# Reading an antibody interface on a peptidoglycan binding-like domain

The binder covers a mostly helical surface, with some neighbouring loop residues, on a bacterial peptidoglycan binding-like domain-containing protein. It is an antibody Fv, with VH and VL each numbered sequentially. Every structure and binding outcome here is computed rather than measured.

Target: MSAYEHNSDKFGYLNLEDFEHVQKALSELGFDPGKIDGKDGPNTQKAVREFQASASIKIDGIVGPQTRQSLVEELDRRSQDEAAS

Starting Fv: VH: EVQLVESGGVVVQPGGSLRLSCAASGFTLGKHQMSWVRQAPGKGLEWVSLITVVLNKTYYADSVKGRFTISRDNSKNSLYLQMSSLRAEDTALYYCASTYYYEEDGILVLKEVWGKGTTVTVSS VL: DIQMTQSPSSLSASVGDRVTITCQASQVIESRLNWYQQKPGKAPKLLIYDASILQTGVPSRFSGSGSGTDFTFTISSLQPEDIATYYCQQLFELPWTFGPGTKVDIK

In silico complex, binder last:
């Protein structure tokens, strides 16, 4: 499975190489990207920076390898937390 | 009114253990990046530990790695620092600090809240 | 780890003087640098973040500049309430190290 893929009952299938799926992931995690249209608009850039701050990684608004990996890790963590409760 | 209040600092023998607490009021602690920072008497500030908002990753200064554990309990709106194998050089005032970032009208805003600190004395 | 240095270690100046403190990182940290003020017996207070952005409620006589490895903190007109120790801190790479501090006194 790709390092940027996530699959769970809670969130379904996401491949964060696809920018529309990045936006979907941000939305699922509570970081409102605005429209989920695959376009890197101001609302998506804001959501990326807010996630980056929450993950304590570089806050640059750029969805790079570290940001993609962190998004997948948080999706994984939240899908396990719900199963555990 | 946002506030952080540390507690649990006491005099302890070398090799001993101690748990510090930090209670937050006026905001949800689990939504903020939380840190411990210490200051030895007459000395400068030393970053000790951090726990992230998402991922729950923990990070430590080399001087405390393996001996200290940061954690939080969102149900009690509290942060903890479990200290073990204490040494004389761990003697310090320990501060709890919260950091959060948000944008407002396209403007980057970063805010921090610090507690008053709690004193740990490791006496041989 | 990224080592931070500050210069001078202490200074004494008159009310109204321009005060300049420098901070240097052992490697490039972009603009990921904060400045703190700590008055005796009090917790540190964030004055400036991202090298140059003034925290809400901080007087405009405080400013910061720089990027890369060399950073400057300035008090344009020193006031009696500015007696404190000032610290820089890099936030580029964990551990987020502090500088050793600069003690500012008034003659």
């Amino acid at each position: 499975m790709s390092a940027y893929e996530h699959n769970s009952d809670k969130f379904g299938y996401l491949n964060l190489e696809d920018f529309e799926h990045v936006q979907k992931a941000l939305s699922e995690l509570g970081f409102d990207p605005g429209k989920i249209d695959g376009k890197d608009g101001p609302n998506t850039q804001k959501a990326v920076r807010e996630f980056q701050a929450s993950a304590s990684i570089k806050i640059d608004g750029i969805v790079g390898p570290q940001t993609r990996q962190s998004l997948v890790e948080e999706l994984d963590r939240r899908s396990q937390d719900e199963a555990a409760s | 009114e946002v506030q952080l209040v540390e507690s649990g600092g006491v005099v302890v023998q070398p090799g001993g253990s101690l748990r510090l607490s930090c209670a937050a009021s006026g905001f949800t602690l689990g939504k903020h990046q939380m840190s411990w920072v210490r200051q030895a008497p007459g000395k400068g500030l030393e970053w000790v530990s951090l726990i992230t908002v998402v991922l729950n990753k923990t990070y430590y200064a080399d001087s405390v790695k393996g001996r200290f554990t940061i954690s939080r309990d969102n149900s009690k709106n509290s942060l903890y620092l479990q200290m073990s194998s204490l040494r004389a050089e761990d003697t310090a005032l320990y501060y709890c600090a919260s950091t959060y970032y948000y944008e407002e009208d396209g403007i980057l805003v970063l805010k921090e809240v610090w507690g008053k600190g709690t004193t740990v004395t490791v006496s041989s | 780890d990224i080592q931070m240095t500050q210069s001078p270690s202490s200074l004494s100046a008159s009310v109204g003087d321009r005060v300049t403190i420098t901070c240097q990182a052992s490697q490039v940290i972009e603009s990921r640098l904060n400045w703190y003020q700590q008055k005796p017996g009090k917790a540190p207070k964030l004055l400036i973040y991202d090298a140059s952005i003034l925290q809400t409620g901080v007087p405009s006589r405080f400013s910061g500049s720089g990027s890369g490895t060399d950073f400057t903190f300035t008090i344009s007109s020193l006031q009696p309430e500015d007696i404190a120790t000032y610290y820089c801190q890099q936030l580029f790479e964990l551990p987020w190290t502090f500088g050793p501090g600069t003690k500012v006194d008034i003659k």

Residues marked VH or VL belong to the binder, and all others to the target. Each step mutates the baseline, the best design so far.

## CDR-H2 and its partners

Step 1. How does VH Q33->N, VH V54->I and VH L55->F together change the design?

Prediction: It scores far below the baseline. VH Q33 hydrogen-bonds to S56, VH V54 nestles among F31, F51, S54, A55 and E74, and VH L55 lies against S70, E73 and E74. The variant cannot be placed reliably, so lost reach at 33 and crowding at 54 or 55 are only possibilities.

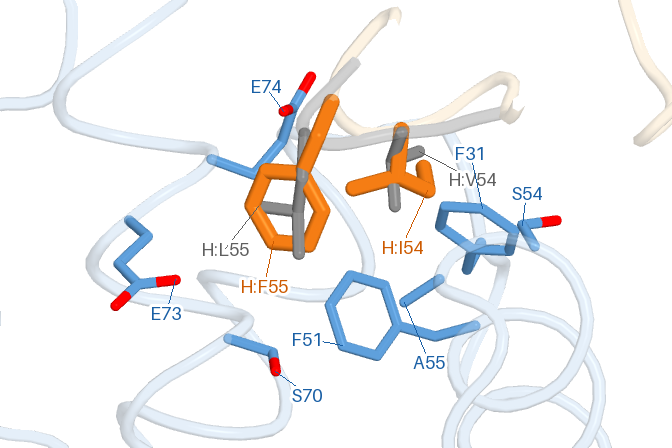
VH V54->I and L55->F near F31, F51, E73 and E74, with old side chains gray, new ones orange and target residues blue. Here and below, any dashes link polar atoms that lie close in one sampled model; the text follows the consensus of the predictions, so the two can differ.

Step 2. What follows from VH V54->I with VL E30->V?

Prediction: The pair scores far below the baseline, with no dependable binding mode. Isoleucine may overfill the valine's pocket, while VL V30 cannot keep the glutamate's salt bridge to K58.

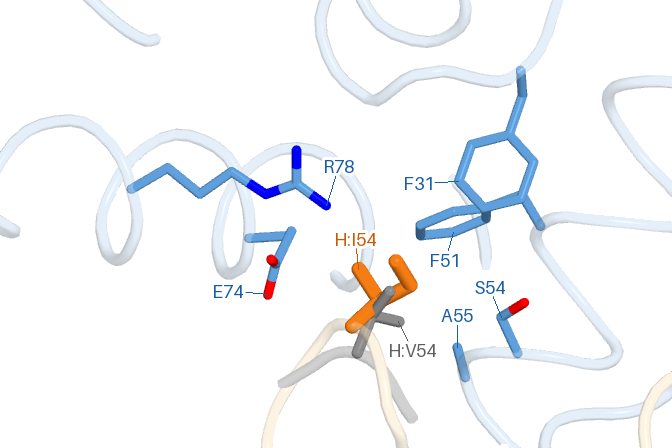
VH V54->I beside F31, F51, A55 and E74.

Step 3. How do VH V54->F and VH Y101->Q fare?

Prediction: They score far below the baseline and leave the complex uncertain. A ring may be too bulky at VH 54, and polar glutamine seems a poor substitute for the tyrosine resting on A53 and I59.

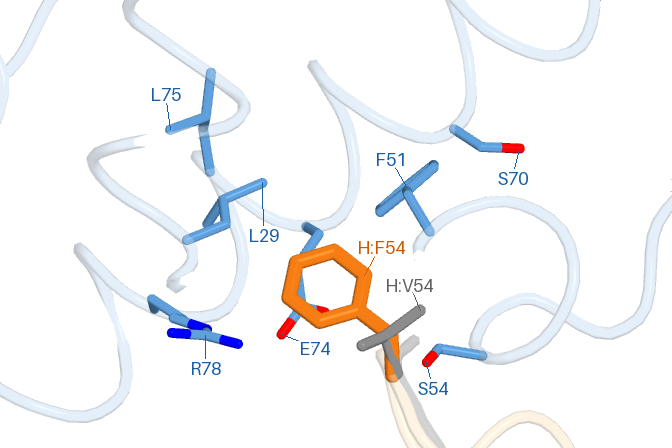
VH V54->F, overlaid on the earlier pose, near F51, S54 and E74.

Step 4. What about VH V54->I, VH L55->Y and VH Y101->L?

Prediction: This variant scores far below the baseline and has no settled position. Three packing residues change shape together. Every enlargement of VH V54 has fared badly, suggesting a tight pocket, although none is tested alone.

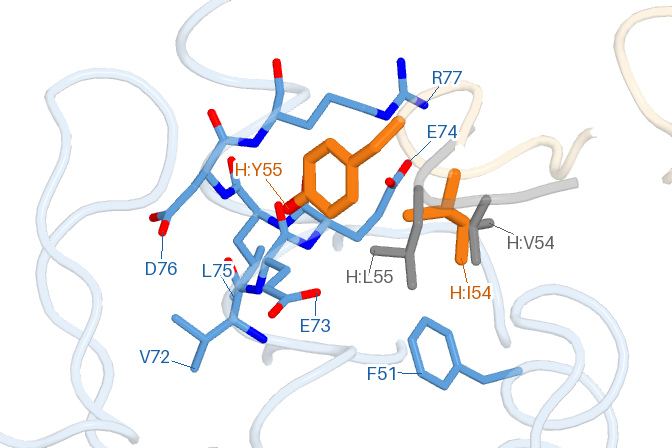
VH V54->I and L55->Y, overlaid on the earlier pose, near F51, E73 and E74.

Step 5. Where do VH V53->A and VH N56->D leave the design?

Prediction: It scores far below the baseline. VH V53 packs against S54 and shares a backbone hydrogen bond with it, while VH N56 grazes R77. Alanine offers less packing surface, and aspartate could pair with R77, but no trustworthy structure shows what either does.

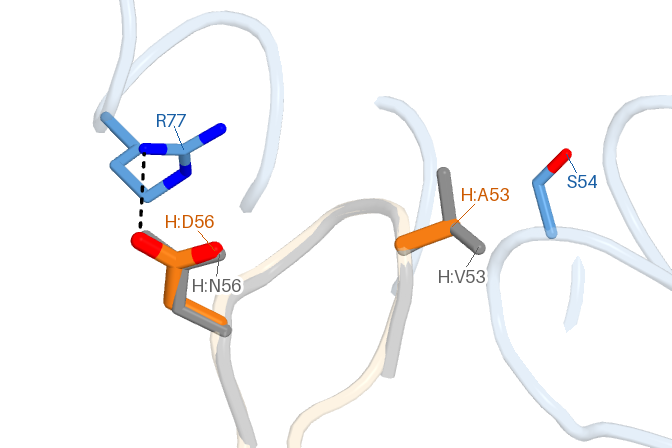
VH V53->A and N56->D with S54 and R77.

Step 6. What is the effect of VH N56->G plus VL E93->D?

Prediction: The result scores far below the baseline, without a clear docking position. VH N56 only brushes R77 and VL E93 has no lasting contact, so the contacts do not explain the drop. Glycine might loosen the loop.

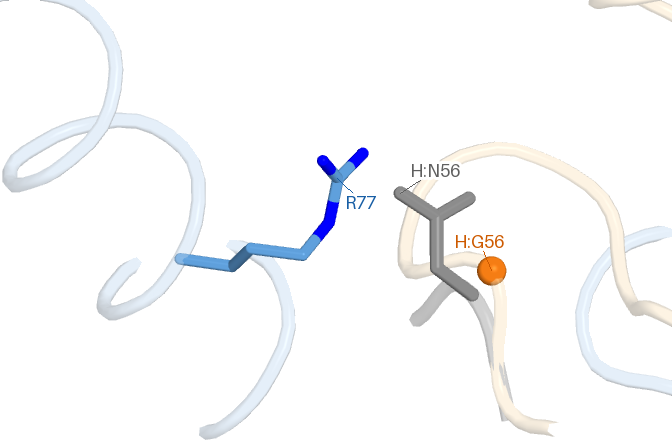
VH N56->G, overlaid on the earlier pose, beside R77.

Step 7. How does the design respond to VH L50->F and VH L55->P?

Prediction: It scores far below the baseline, and its placement is unreliable. VH L50 makes just glancing contact with S56, but VH L55 both packs on the helix and hydrogen-bonds to E74 through its backbone. Proline lacks a backbone NH and could disrupt that arrangement.

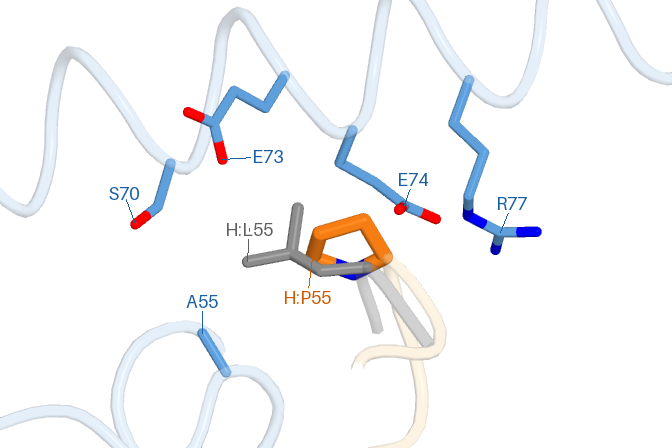
VH L55->P, overlaid on the earlier pose, near S70, E73 and E74.

## CDR-H3, VL and the surrounding contacts

Step 8. What comes of VH L29->I with VH E103->W?

Prediction: The combination scores below the baseline. VH L29 has no regular target contact, whereas VH E103 packs on K46 and R49 and forms a salt bridge with R49. Tryptophan removes the charge and adds bulk, though no firm pose shows which matters.

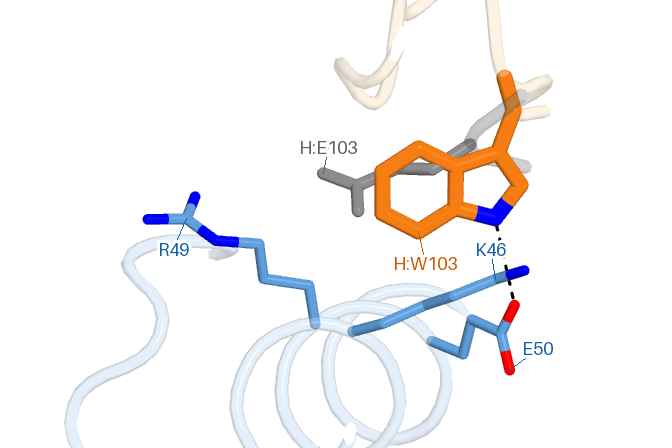
VH E103->W near K46, R49 and E50.

Step 9. How do VH L50->N, VH L55->D and VH Y101->V compare?

Prediction: Together they score far below the baseline, with the binding mode unresolved. Aspartate would put a negative charge where leucine meets acidic E73 and E74, and valine may not reach A53 and I59.

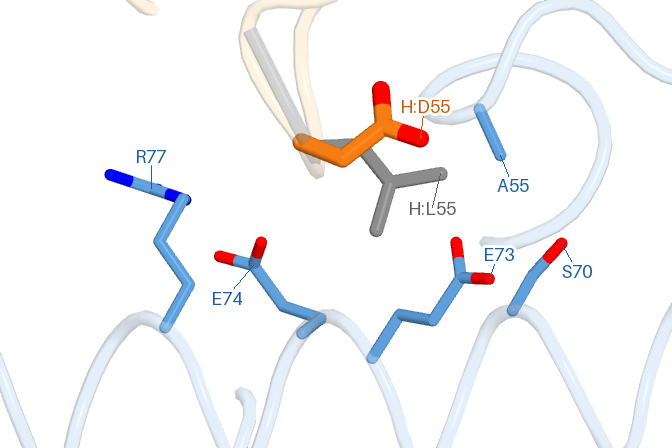
VH L55->D, overlaid on the earlier pose, near S70, E73 and E74.

Step 10. What happens with VL E30->I and VL S31->D?

Prediction: The variant scores far below the baseline and cannot be positioned with confidence. VL S31 has no consistent contact to lose, but isoleucine gives up the K58 salt bridge. As in step 2, that charge pair may matter, and an acid next door does not rescue the design.

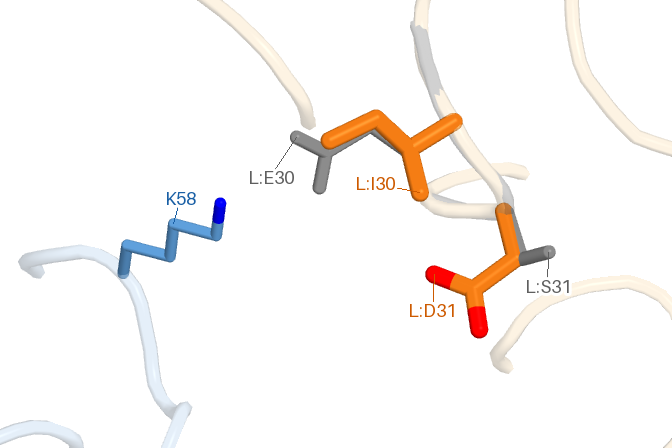
VL E30->I and S31->D, overlaid on the earlier pose, with K58.

Step 11. What do VH E103->V and VL W96->R do?

Prediction: They score far above the baseline, and both are carried forward. VH V103 loses the R49 salt bridge but still packs on K46 and R49, and its backbone now hydrogen-bonds to K46 and E50. The backbone of VH G106 gains a bond to R49. VL 96 only skims S56 before and after. A compact, neutral valine may let CDR-H3 settle against the helix, though neither mutation is isolated.

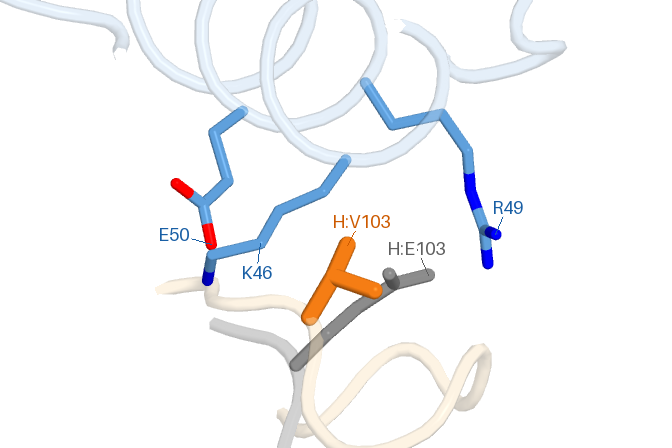
VH E103->V beside K46, R49 and E50.

Step 12. How does VH Q33->A with VH V103->E turn out?

Prediction: This design scores below the new baseline. The R49 salt bridge returns, but the backbone bonds from VH 103 and VH G106 disappear, as does the packing of VH L108 on I59. Alanine also loses the S56 hydrogen bond. The backbone contacts thus appear to depend on valine, although either mutation could cause the decline.

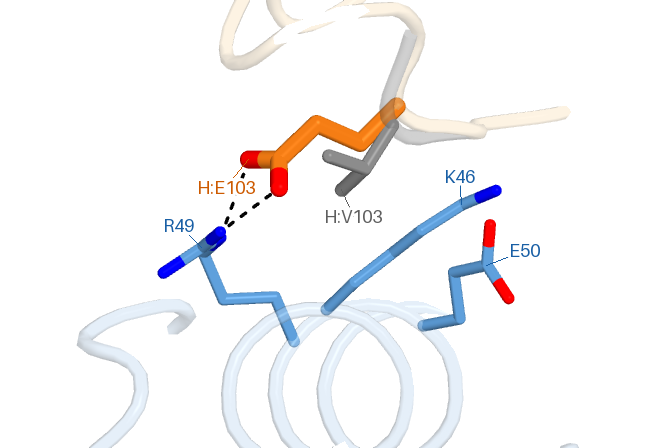
VH V103->E beside K46, R49 and E50.

Step 13. What results from VH K57->L and VH L108->K?

Prediction: The pair scores far below the baseline and yields no credible pose. Leucine cannot keep the salt bridge from VH K57 to E73, and lysine brings a charge to where VH L108 covers nonpolar I59. Both are plausible costs.

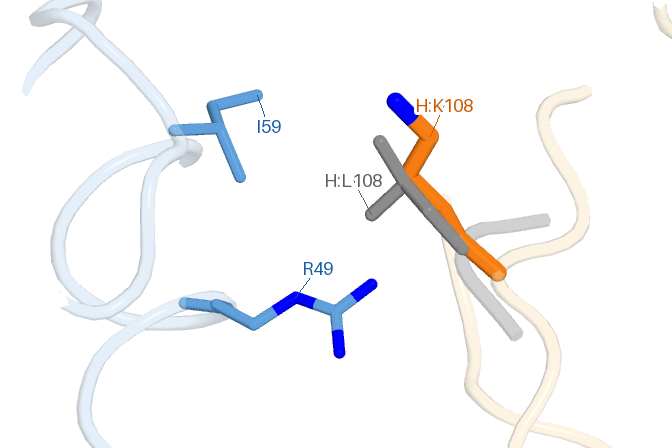
VH L108->K, overlaid on the earlier pose, near R49 and I59.

## The R77 edge and the I59 patch

Step 14. How do VH G30->S and VH N56->I perform?

Prediction: They score above the baseline and become part of it. VH 30 has no steady contact in either form, while isoleucine turns a faint touch on R77 into packing. Arginine's long side chain offers nonpolar surface, making VH I56 the likelier contributor.

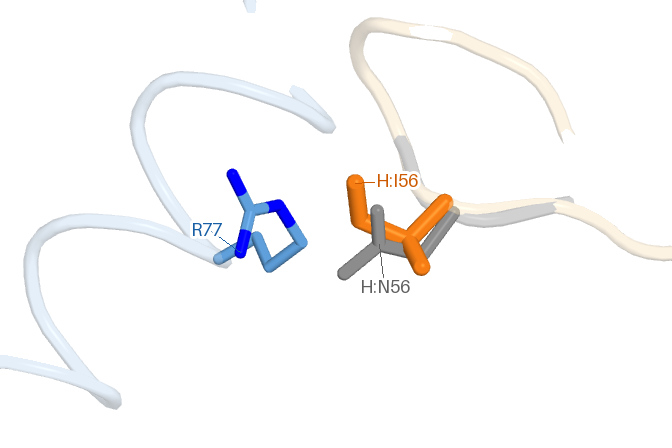
VH N56->I beside R77.

Step 15. What about VH I56->L with VH L110->M?

Prediction: The variant scores about level with the baseline, which stays unchanged. Leucine also packs on R77, and VH 110 remains without stable contact. This edge seems to accept either branched hydrophobic side chain.

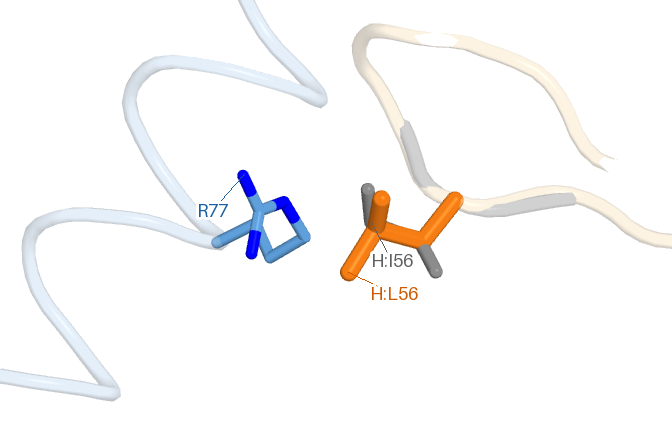
VH I56->L beside R77.

Step 16. Where do VH V53->I, VH I56->D and VH V103->F land?

Prediction: The trio scores far below the baseline, even though VH D56 forms a salt bridge with R77 and VH I53 retains the S54 contacts. VH F103 packs on R49 and E50 but loses its backbone bonds. VH G106 also lets go of R49, and VH T52 stops packing on S56. The ring may displace CDR-H3, and the new charge pair does not offset the combined losses.

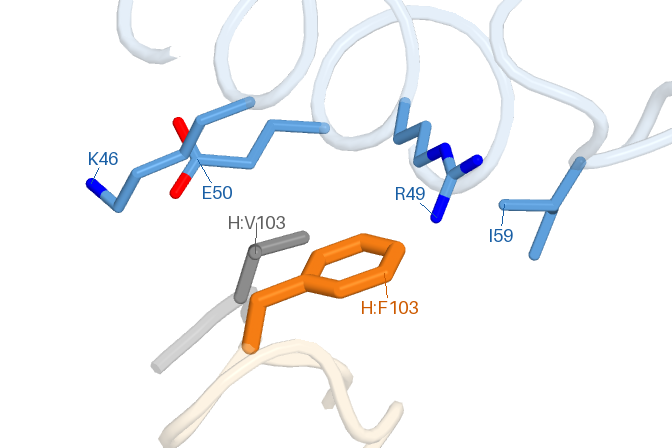
VH V103->F near K46, R49, E50 and I59.

Step 17. What is the outcome of VH Y101->F, VL R32->Q and VL L94->F?

Prediction: This set scores above the baseline, and all three mutations are kept. VH F101 still packs on A53 and I59, so the hydroxyl appears dispensable. VL Q32 gives up arginine's marginal contact with K58, perhaps easing repulsion between positive charges, and VL F94 lightly touches S56. These small contact changes do not single out a cause.

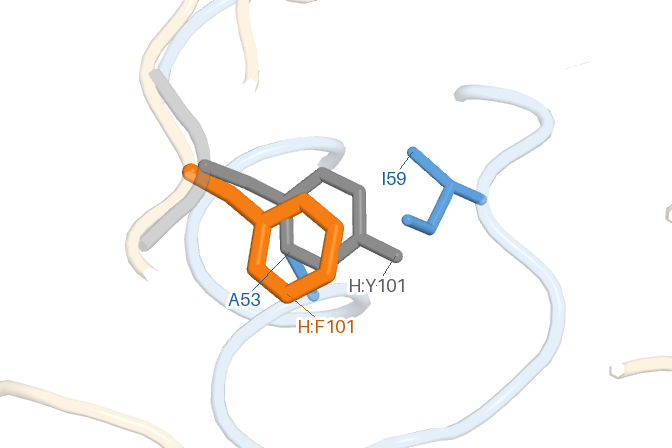
VH Y101->F beside A53 and I59.

## What the target wants

The best design comes from step 17. It scores far above the starting Fv, with a confidently predicted interface, and carries VH G30->S, N56->I, Y101->F and E103->V, plus VL R32->Q, L94->F and W96->R.

Final Fv: VH: EVQLVESGGVVVQPGGSLRLSCAASGFTLSKHQMSWVRQAPGKGLEWVSLITVVLIKTYYADSVKGRFTISRDNSKNSLYLQMSSLRAEDTALYYCASTYFYVEDGILVLKEVWGKGTTVTVSS VL: DIQMTQSPSSLSASVGDRVTITCQASQVIESQLNWYQQKPGKAPKLLIYDASILQTGVPSRFSGSGSGTDFTFTISSLQPEDIATYYCQQLFEFPRTFGPGTKVDIK

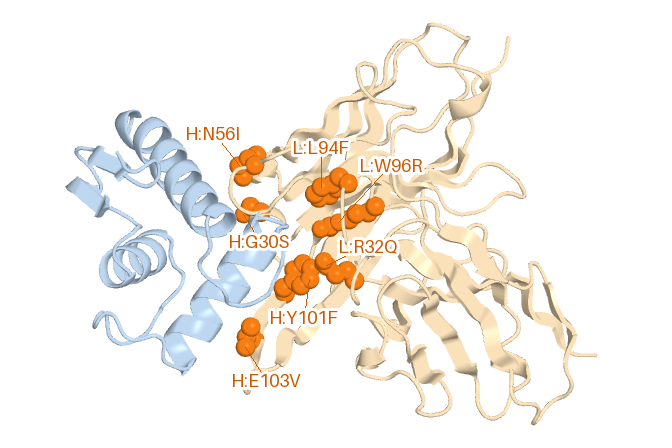
The final complex, target pale blue and binder pale orange, with side chains that differ from the start as orange spheres.

Because mutations come in groups, preferences at single positions are inferences. In CDR-H2, the predictions favor valines at VH 53 and 54, both backbone-bonded to S54, with the second tucked against F31 and F51. They favor leucine at VH 55 along E73 and E74, and isoleucine or leucine at VH 56 against R77.

In CDR-H3, they favor a compact valine at VH 103, with backbone bonds from the loop to K46, R49 and E50. An aromatic ring at VH 101 and leucine at VH 108 cover I59. The polar pairs to keep are VH Q33 with S56, VH K57 with E73, and VL E30 with K58.

The predictions argue against extra bulk at VH 54, rings at VH 55 or 103, proline or acid at VH 55, glycine at VH 56 and charge at VH 108. They also favor close packing and backbone hydrogen bonds over acids at VH 56 and 103, even where those acids can form salt bridges with the target's arginines.